Side-chain replacements in a minibinder for a bacterial TNase-like domain

The starting design is an 86-residue helical minibinder that rests its first two helices on a bacterial TNase-like domain-containing protein. All structures and binding effects described here are predictions; none comes from measurement.

Target sequence: MLLLTAIVGLSACSHQTAPSGDGVIVSVADGDTVEVRINGHKEKVRLIGVDTPETVHPTKPVGCYGLEASAFTKHLLPPGTKVRLVRDAEARDYYNRLLAYVYRSSDSYFVNLELVRLGYGVPLNIEPNSAHRQEFVDAAFTAQQAQLGLWGACHG

Starting design: MSPFKAPDVREFLRAEIDYLEAYIKYLETDGVSAEEIRRAIEEFEEEVRRFAEKHGVDIDEDLSPEEREKLEKLKKKLEELKKKVR

Here is the predicted structure of the unmutated complex.
Amino acid sequence: MLLLTAIVGLSACSHQTAPSGDGVIVSVADGDTVEVRINGHKEKVRLIGVDTPETVHPTKPVGCYGLEASAFTKHLLPPGTKVRLVRDAEARDYYNRLLAYVYRSSDSYFVNLELVRLGYGVPLNIEPNSAHRQEFVDAAFTAQQAQLGLWGACHG
Amino acid sequence: MSPFKAPDVREFLRAEIDYLEAYIKYLETDGVSAEEIRRAIEEFEEEVRRFAEKHGVDIDEDLSPEEREKLEKLKKKLEELKKKVR
Repeated sequence: MLLLTAIVGLSACSHQTAPSGDGVIVSVADGDTVEVRINGHKEKVRLIGVDTPETVHPTKPVGCYGLEASAFTKHLLPPGTKVRLVRDAEARDYYNRLLAYVYRSSDSYFVNLELVRLGYGVPLNIEPNSAHRQEFVDAAFTAQQAQLGLWGACHG
Repeated sequence: MSPFKAPDVREFLRAEIDYLEAYIKYLETDGVSAEEIRRAIEEFEEEVRRFAEKHGVDIDEDLSPEEREKLEKLKKKLEELKKKVR
């Protein structure tokens, strides 16, 4: 008659599950971070593979091209936009944000990659989430060669 | 691709107003709290202020009369939603 403890443990584990698949944009926090409603829950989503300049950090200054990156992500993903979240090996970060590749459902636009390709962010590879690592590296090289976005605007 | 240059002030402000309009439509669905509405207004105003400081612009001078009227209507909608949840 001691199986009740196991049931409680299983309930606690379900709180750590990481949804993927179809979602709807709720808001854009900055260039690489959005809020998505998925499976009835609002989740903070950190875009895998890209690092955009900081805009909303409470103690860091606004980074060069950070407002431009934020505005571009808002343009791509206004509230109500349907998206598809695709996970990699690790589903959540230290702050419990979902880690995902974000595709716009209407046209399969790969938001994470295009931010790098157009010069709104740099590649950020954090193991084990490396499924598209070479794509991000190649996109960044092309953007740098063409002096796109931050590559043209943010030289010291 | 137009995004590889520093954005035009008017283009940025227009995009932020369009984003706010989309957000208000989302917030008009059930379950929106007064706190979420208040945060949305504050975040919009703060982001626009930071952009204006970075680029040396005056938001009130750079909005067209039509854009300013639209923004004021959207702000009033947000305040009405806040009152409904109090």

On binder helix 1, F12 lies against target A71, and E16 forms a salt bridge with target K74. Y19 rests on target V28, K74 and P79 and hydrogen-bonds to the V28 backbone. Binder A22 and Y23 also meet P79, while Y26 reaches the target strands at V26 and R37.

On helix 2, binder E36, E47 and K54 pair with target K42, K74 and E68, respectively. Binder R50 meets target T55 and V62, and F51 covers target L67. The binder's N-terminal loop touches target Y65, E68 and L148. Each variant is built on the best design so far, called the current lead, and replacements always refer to the binder.

1. F4L/A22L alters a loop phenylalanine that touches target L148 and an alanine beside target P79. Following these replacements, the target is predicted to be bound less well than by the starting design, which stays the lead. No reliable pose emerges. Leucine may crowd P79 or cover less of L148, but the effects cannot be separated.

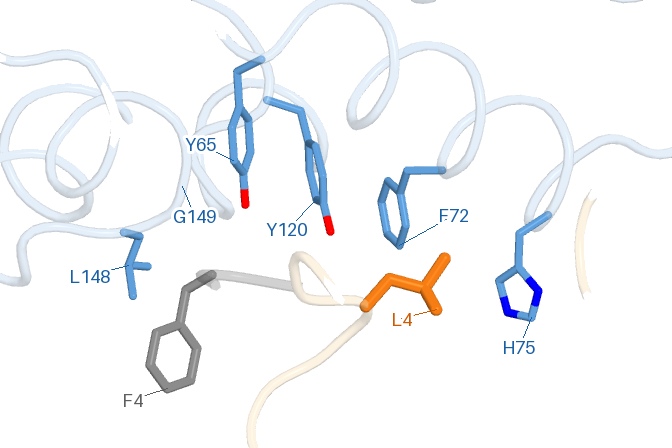
F4L near target Y120 and L148, with the variant laid onto the earlier pose; in the close-ups, old side chains are gray, new ones orange and target residues blue. Throughout, dashed lines are the polar contacts of just the one model drawn; the discussion ignores those that don't recur across predictions.

2. E16D/Y19W/Y26F/E47A changes the glutamates paired with target K74, the tyrosine bonded to the target V28 backbone and the tyrosine bonded to target R37. Predicted binding goes down, and the variant is dropped. Its placement is uncertain. Disturbing so much around K74 at once is a plausible cause, though no single replacement can be blamed.

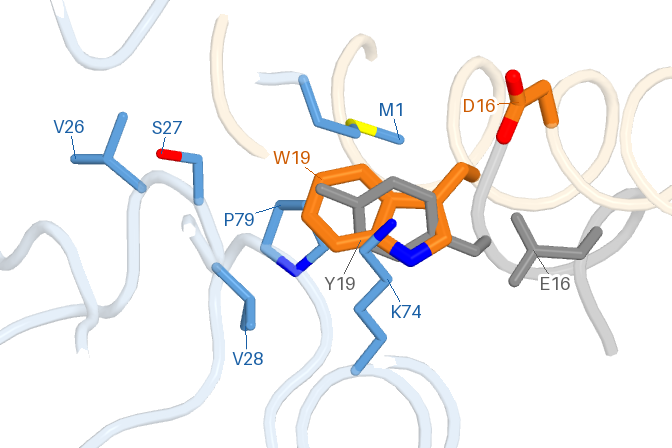
Y19W and E16D with target V28, K74 and P79.

3. Y26F alone removes the hydroxyl from a ring that lies on target V26 and hydrogen-bonds to target R37. Applied to the current lead, it is predicted to favor binding and is carried forward. The phenylalanine covers target V26, P79 and G80, a largely nonpolar patch that probably suits a plain ring. Binder D30 now pairs with R37, and binder F12 and F51 gain contact with target L67 and E68, respectively. The salt bridge from binder E36 to target K42 is lost.

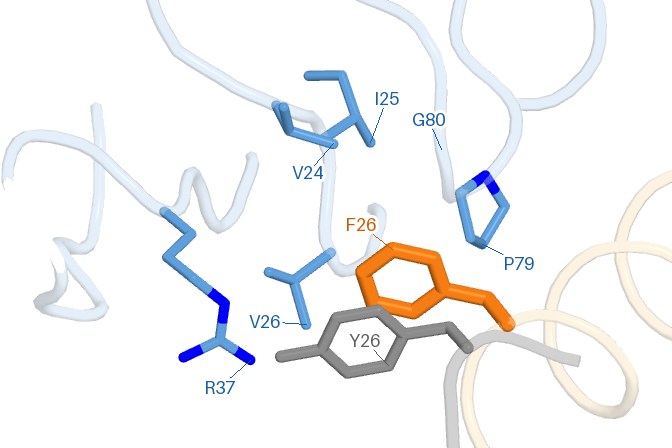
Y26F with target V26, R37, P79 and G80.

4. E46R reverses the charge of a helix 2 residue with no stable target contact. The variant is a stronger predicted binder and becomes the current lead. The arginine finds no lasting partner either, so the contacts do not explain the gain.

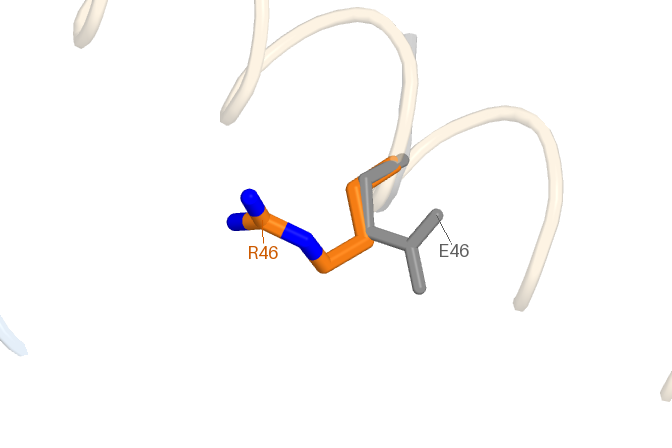
E46R, with no target residue close enough to draw.

5. R50L/L78I replaces an arginine that bonds to the target T55 backbone and now touches target L67, along with a helix 3 leucine outside the interface. Upon these replacements, the complex is expected to form more readily, and both are kept. L50 only grazes target V62 and L67, and I78 makes no steady contact. Binder R46 takes over the T55 hydrogen bond. That handover may let position 50 turn nonpolar at little cost, although neither replacement is tested alone.

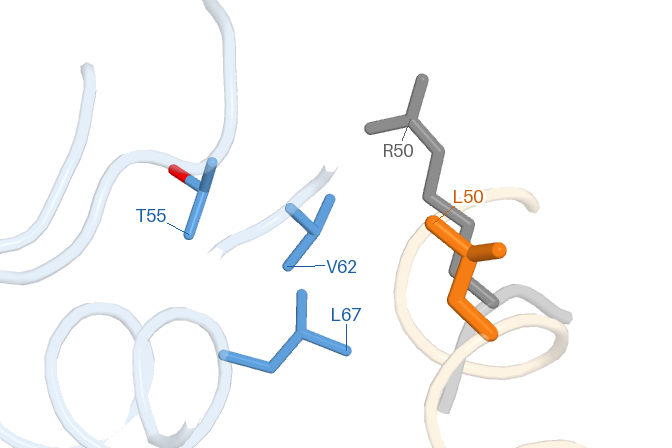
R50L with target T55, V62 and L67.

6. E16A shortens the glutamate that lies along target K74 and pairs with its charge. The predicted call is reduced binding, so the lead is unchanged. Alanine no longer holds on to the target, and binder E47 loses contact with target L67. The loss suggests that the glutamate's reach and negative charge are useful here.

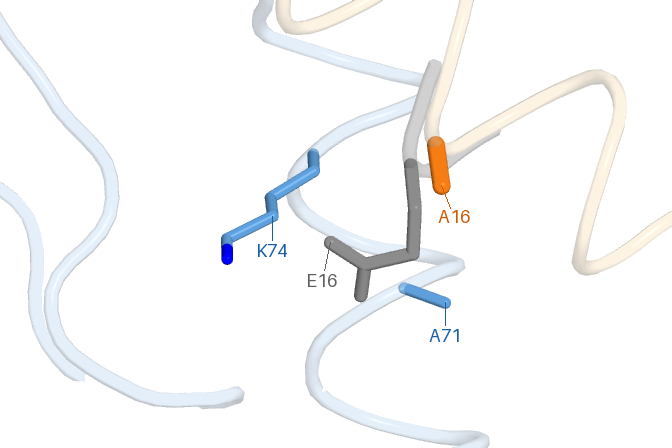
E16A with target A71 and K74.

7. F12L substitutes a branched side chain for the ring on target L67 and A71. Following F12L, the target is expected to be bound worse than by the current lead, which stands. The binder shifts, with L12 leaving L67 for target E68 and F72 while keeping A71. New contacts from binder P7 and E16 do not compensate. A broad ring probably spans this helix surface better than leucine.

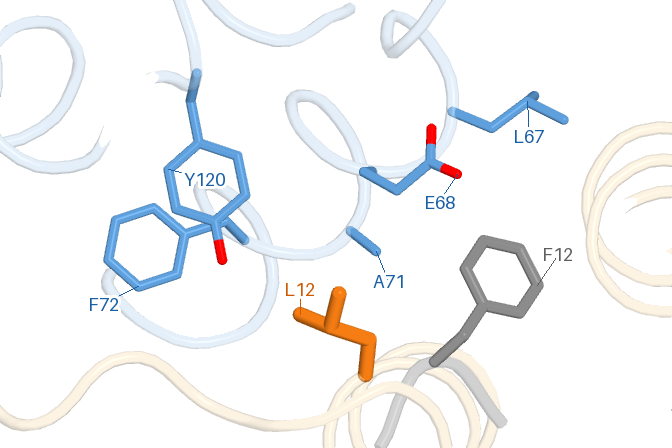
F12L with target L67, E68, A71 and F72.

8. Y19S removes the ring that rests on target V28, K74 and P79 and bonds to the V28 backbone. Predicted binding falls sharply, and the variant is set aside. Serine keeps only K74, and binder F26 loses target P79 and G80, although binder A22 and Y23 make new contacts. Serine has a hydroxyl but apparently lacks the length to deliver it and the bulk to fill the site.

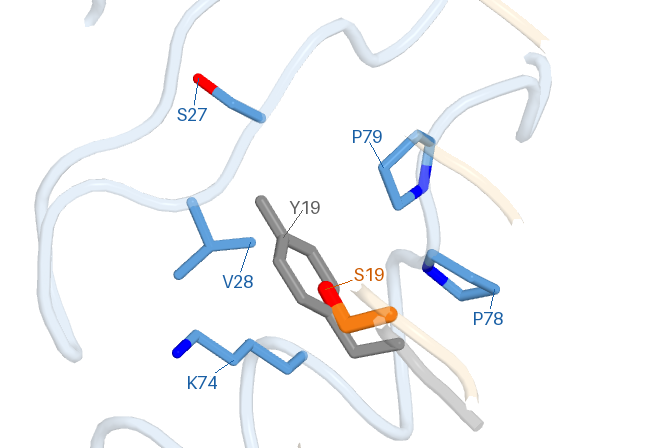
Y19S with target V28, K74 and P79.

9. E47F puts a ring in place of a glutamate that touches target L67 and pairs with target K74. Applied to the current lead, it is about binding-neutral in the prediction and is not adopted. F47 lies on target L67 and A71. Nonpolar contact seems to offset the lost salt bridge, perhaps because binder E16 still serves K74.

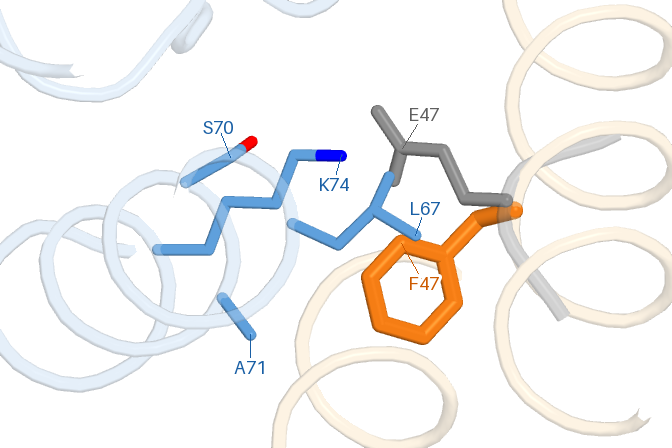
E47F with target L67, A71 and K74.

10. F4E/P7A/Y19A/E47D changes loop residues now touching target Y120 and grazing target E68, the tyrosine at target V28, and the glutamate at target L67 and K74. This variant is a far weaker predicted binder and is discarded. It has no dependable pose. Given Y19S, losing the tyrosine is a likely contributor, though the other replacements may add to the damage.

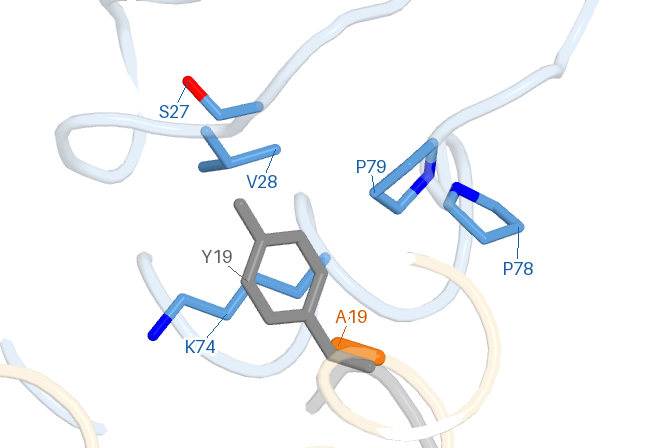
Y19A with target V28, K74 and P79.

11. F12Y/Y19F/E47N/F51R adds a hydroxyl to the ring on target L67 and A71 and removes the one at target V28. It also neutralizes a partner of target K74 and replaces the ring on target E68. Upon these changes, the complex is predicted to form much less readily, and the lead stands. The binder cannot be placed with confidence. Phenylalanine cannot make the tyrosine's hydrogen bond, but this combination does not isolate that cost.

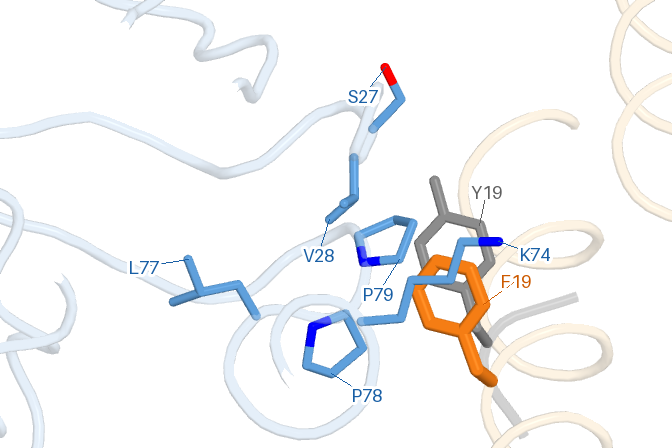
Y19F with target V28, K74 and P79, with the variant laid onto the earlier pose.

12. F12V/A22L shrinks the side chain on target L67 and A71 and enlarges one that skims target P78 and P79. The predicted call is greatly reduced binding, so neither is kept. No trustworthy pose results. Valine may cover too little, as leucine seemed to at position 12. A22L has now appeared in two losing variants, but never alone.

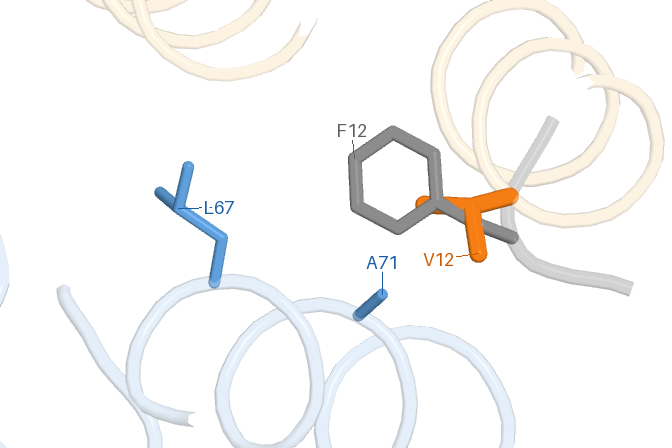
F12V with target L67 and A71.

13. L50Y enlarges a leucine in light contact with target V62 and L67. Following L50Y, the target is predicted to be bound about as well as by the current lead, which is retained. The pose shifts, and Y50 lies against target L67 and E68, hydrogen-bonding to the latter. Binder F12 trades L67 for target E68 and Y120, F4 gains target L118, and R46 loses its bond to target T55. Gains and losses appear to cancel.

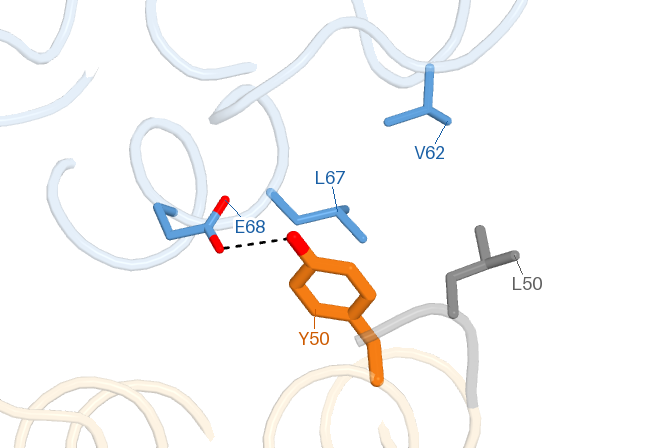
L50Y with target V62, L67 and E68.

14. E11A/Y23A/D30E/E47D trims a glutamate with no steady contact and a tyrosine on target P79, lengthens the acid paired with target R37, and shortens the acid at target L67 and K74. Predicted binding goes up, and all four are carried forward. Both salt bridges survive, and D47 still touches L67. A23 only brushes P79, while binder F26 gains target V24. Less bulk at position 23 may help F26 settle, but the credit cannot be assigned.

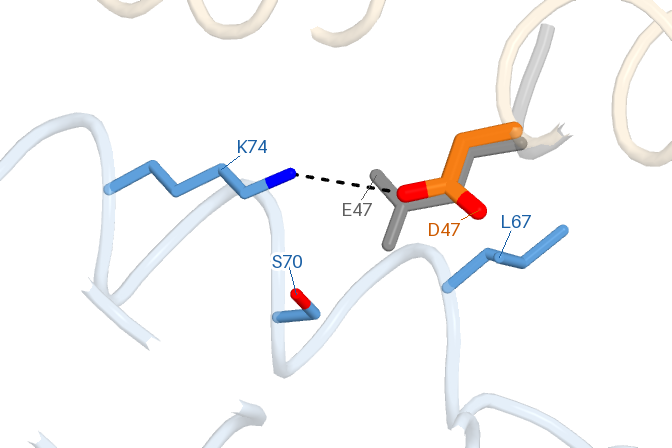
E47D with target L67, S70 and K74.

15. Y19I replaces the tyrosine that bonds to the target V28 backbone and now covers target V28, K74, P78 and P79. Applied to the current lead, it strongly disfavors binding in the prediction and is dropped. No convincing pose remains. Together with Y19S, this suggests that neither a small hydroxyl nor aliphatic bulk can stand in for a long, flat ring with a polar tip.

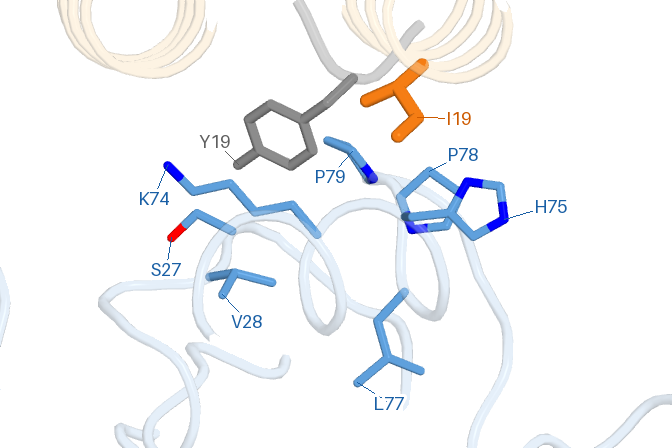
Y19I with target V28, K74, P78 and P79.

16. S64T/K82L changes a loop serine and a helix 3 lysine, neither in steady contact with the target. The variant is a stronger predicted binder and becomes the current lead. The new side chains also stay out of the interface, so contacts leave this gain unexplained.

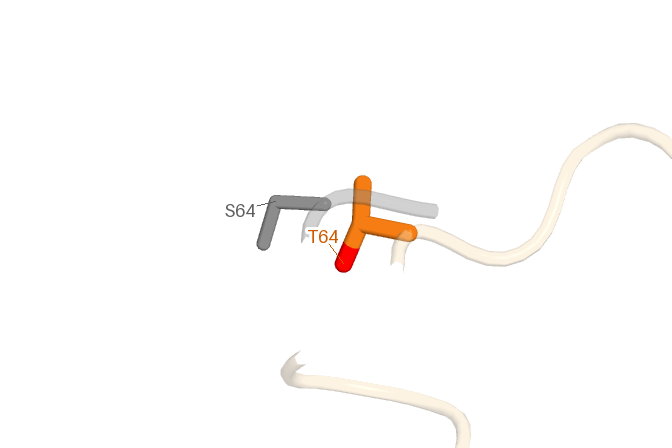
S64T, with no target residue close enough to draw.

17. F12I/A23M/R46S/F51R alters the rings on target L67/A71 and E68, the alanine near target P79, and the arginine bonded to target T55. Upon these replacements, the complex is expected to form far less readily, and the lead stands. The binder shifts: I12 touches only target E68, S46 loses T55, and M23 meets target S27 and P79. R51 bonds to the target L67 backbone but sits close to the positive K74. Binder D47 also loses L67, and binder H55 loses a hydrogen bond to E68. Lost ring contact and charge repulsion may both contribute.

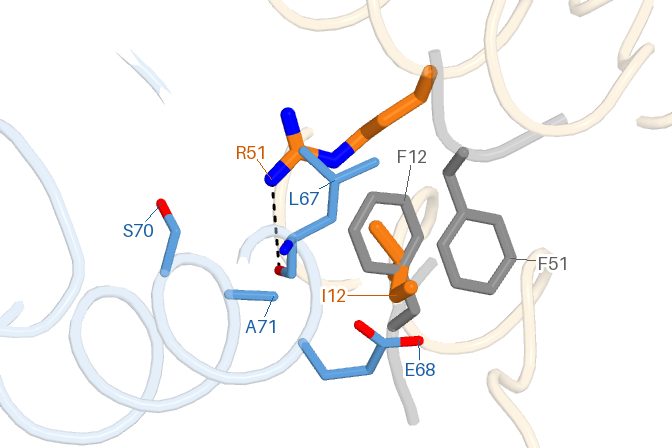
F51R and F12I with target L67, E68 and A71.

18. E16R/A23K/E30K/K54L reverses the charges paired with target K74 and R37, adds a lysine near target P79, and replaces a lysine that skims target V62, G63 and C64. The predicted call is greatly reduced binding, and the variant is discarded. Its pose is unresolved. Positive side chains facing K74 and R37 would probably turn attraction into repulsion.

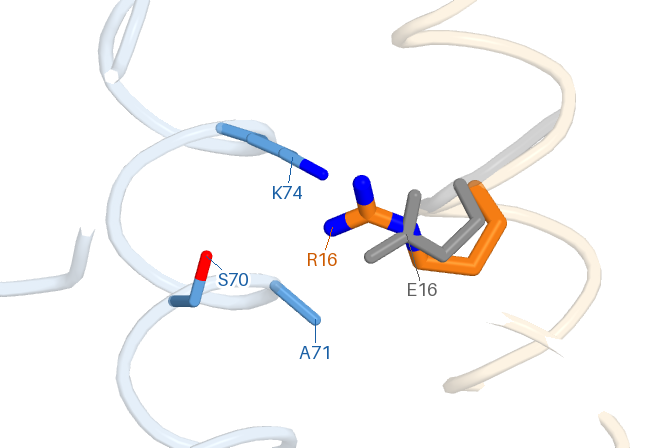
E16R with target S70, A71 and K74, with the variant laid onto the earlier pose.

The best design overall is variant 16, carrying E11A/Y23A/Y26F/D30E/E46R/E47D/R50L/S64T/L78I/K82L. It is predicted to bind far better than the starting design, with a confidently modelled interface.

Final design: MSPFKAPDVRAFLRAEIDYLEAAIKFLETEGVSAEEIRRAIEEFERDVRLFAEKHGVDIDEDLTPEEREKLEKLKKKIEELLKKVR

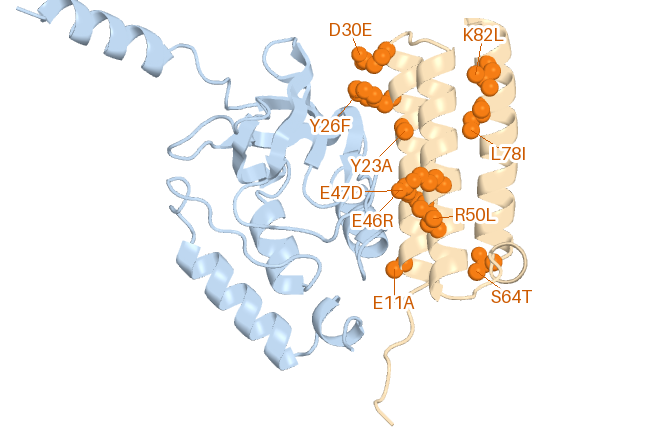
The final complex, with the target pale blue, the binder pale orange and side chains that differ from the start as orange spheres.

The predictions favor an interface carried by aromatic residues on binder helix 1. Position 19 wants tyrosine, covering target V28, K74, P78 and P79 and bonding to the V28 backbone. Position 12 prefers phenylalanine over target L67 and A71, with binder A15 also on A71. Position 26 prefers phenylalanine to tyrosine over target V26, P79 and G80.

Around these rings, the predictions favor glutamate at binder position 16 for target K74, and an acid at 30 pairs with target R37. Helix 2 is more accommodating: position 47 accepts an acid or phenylalanine, and 50 accepts leucine or tyrosine. Binder R46 bonds to the target T55 backbone, and F51 and H55 meet target E68, though the value of these contacts is not isolated. The predictions argue against small or aliphatic replacements at 12 and 19, against removing the acid at 16 and, on evidence from combined replacements only, against leucine at 22 or positive charge facing target K74 and R37.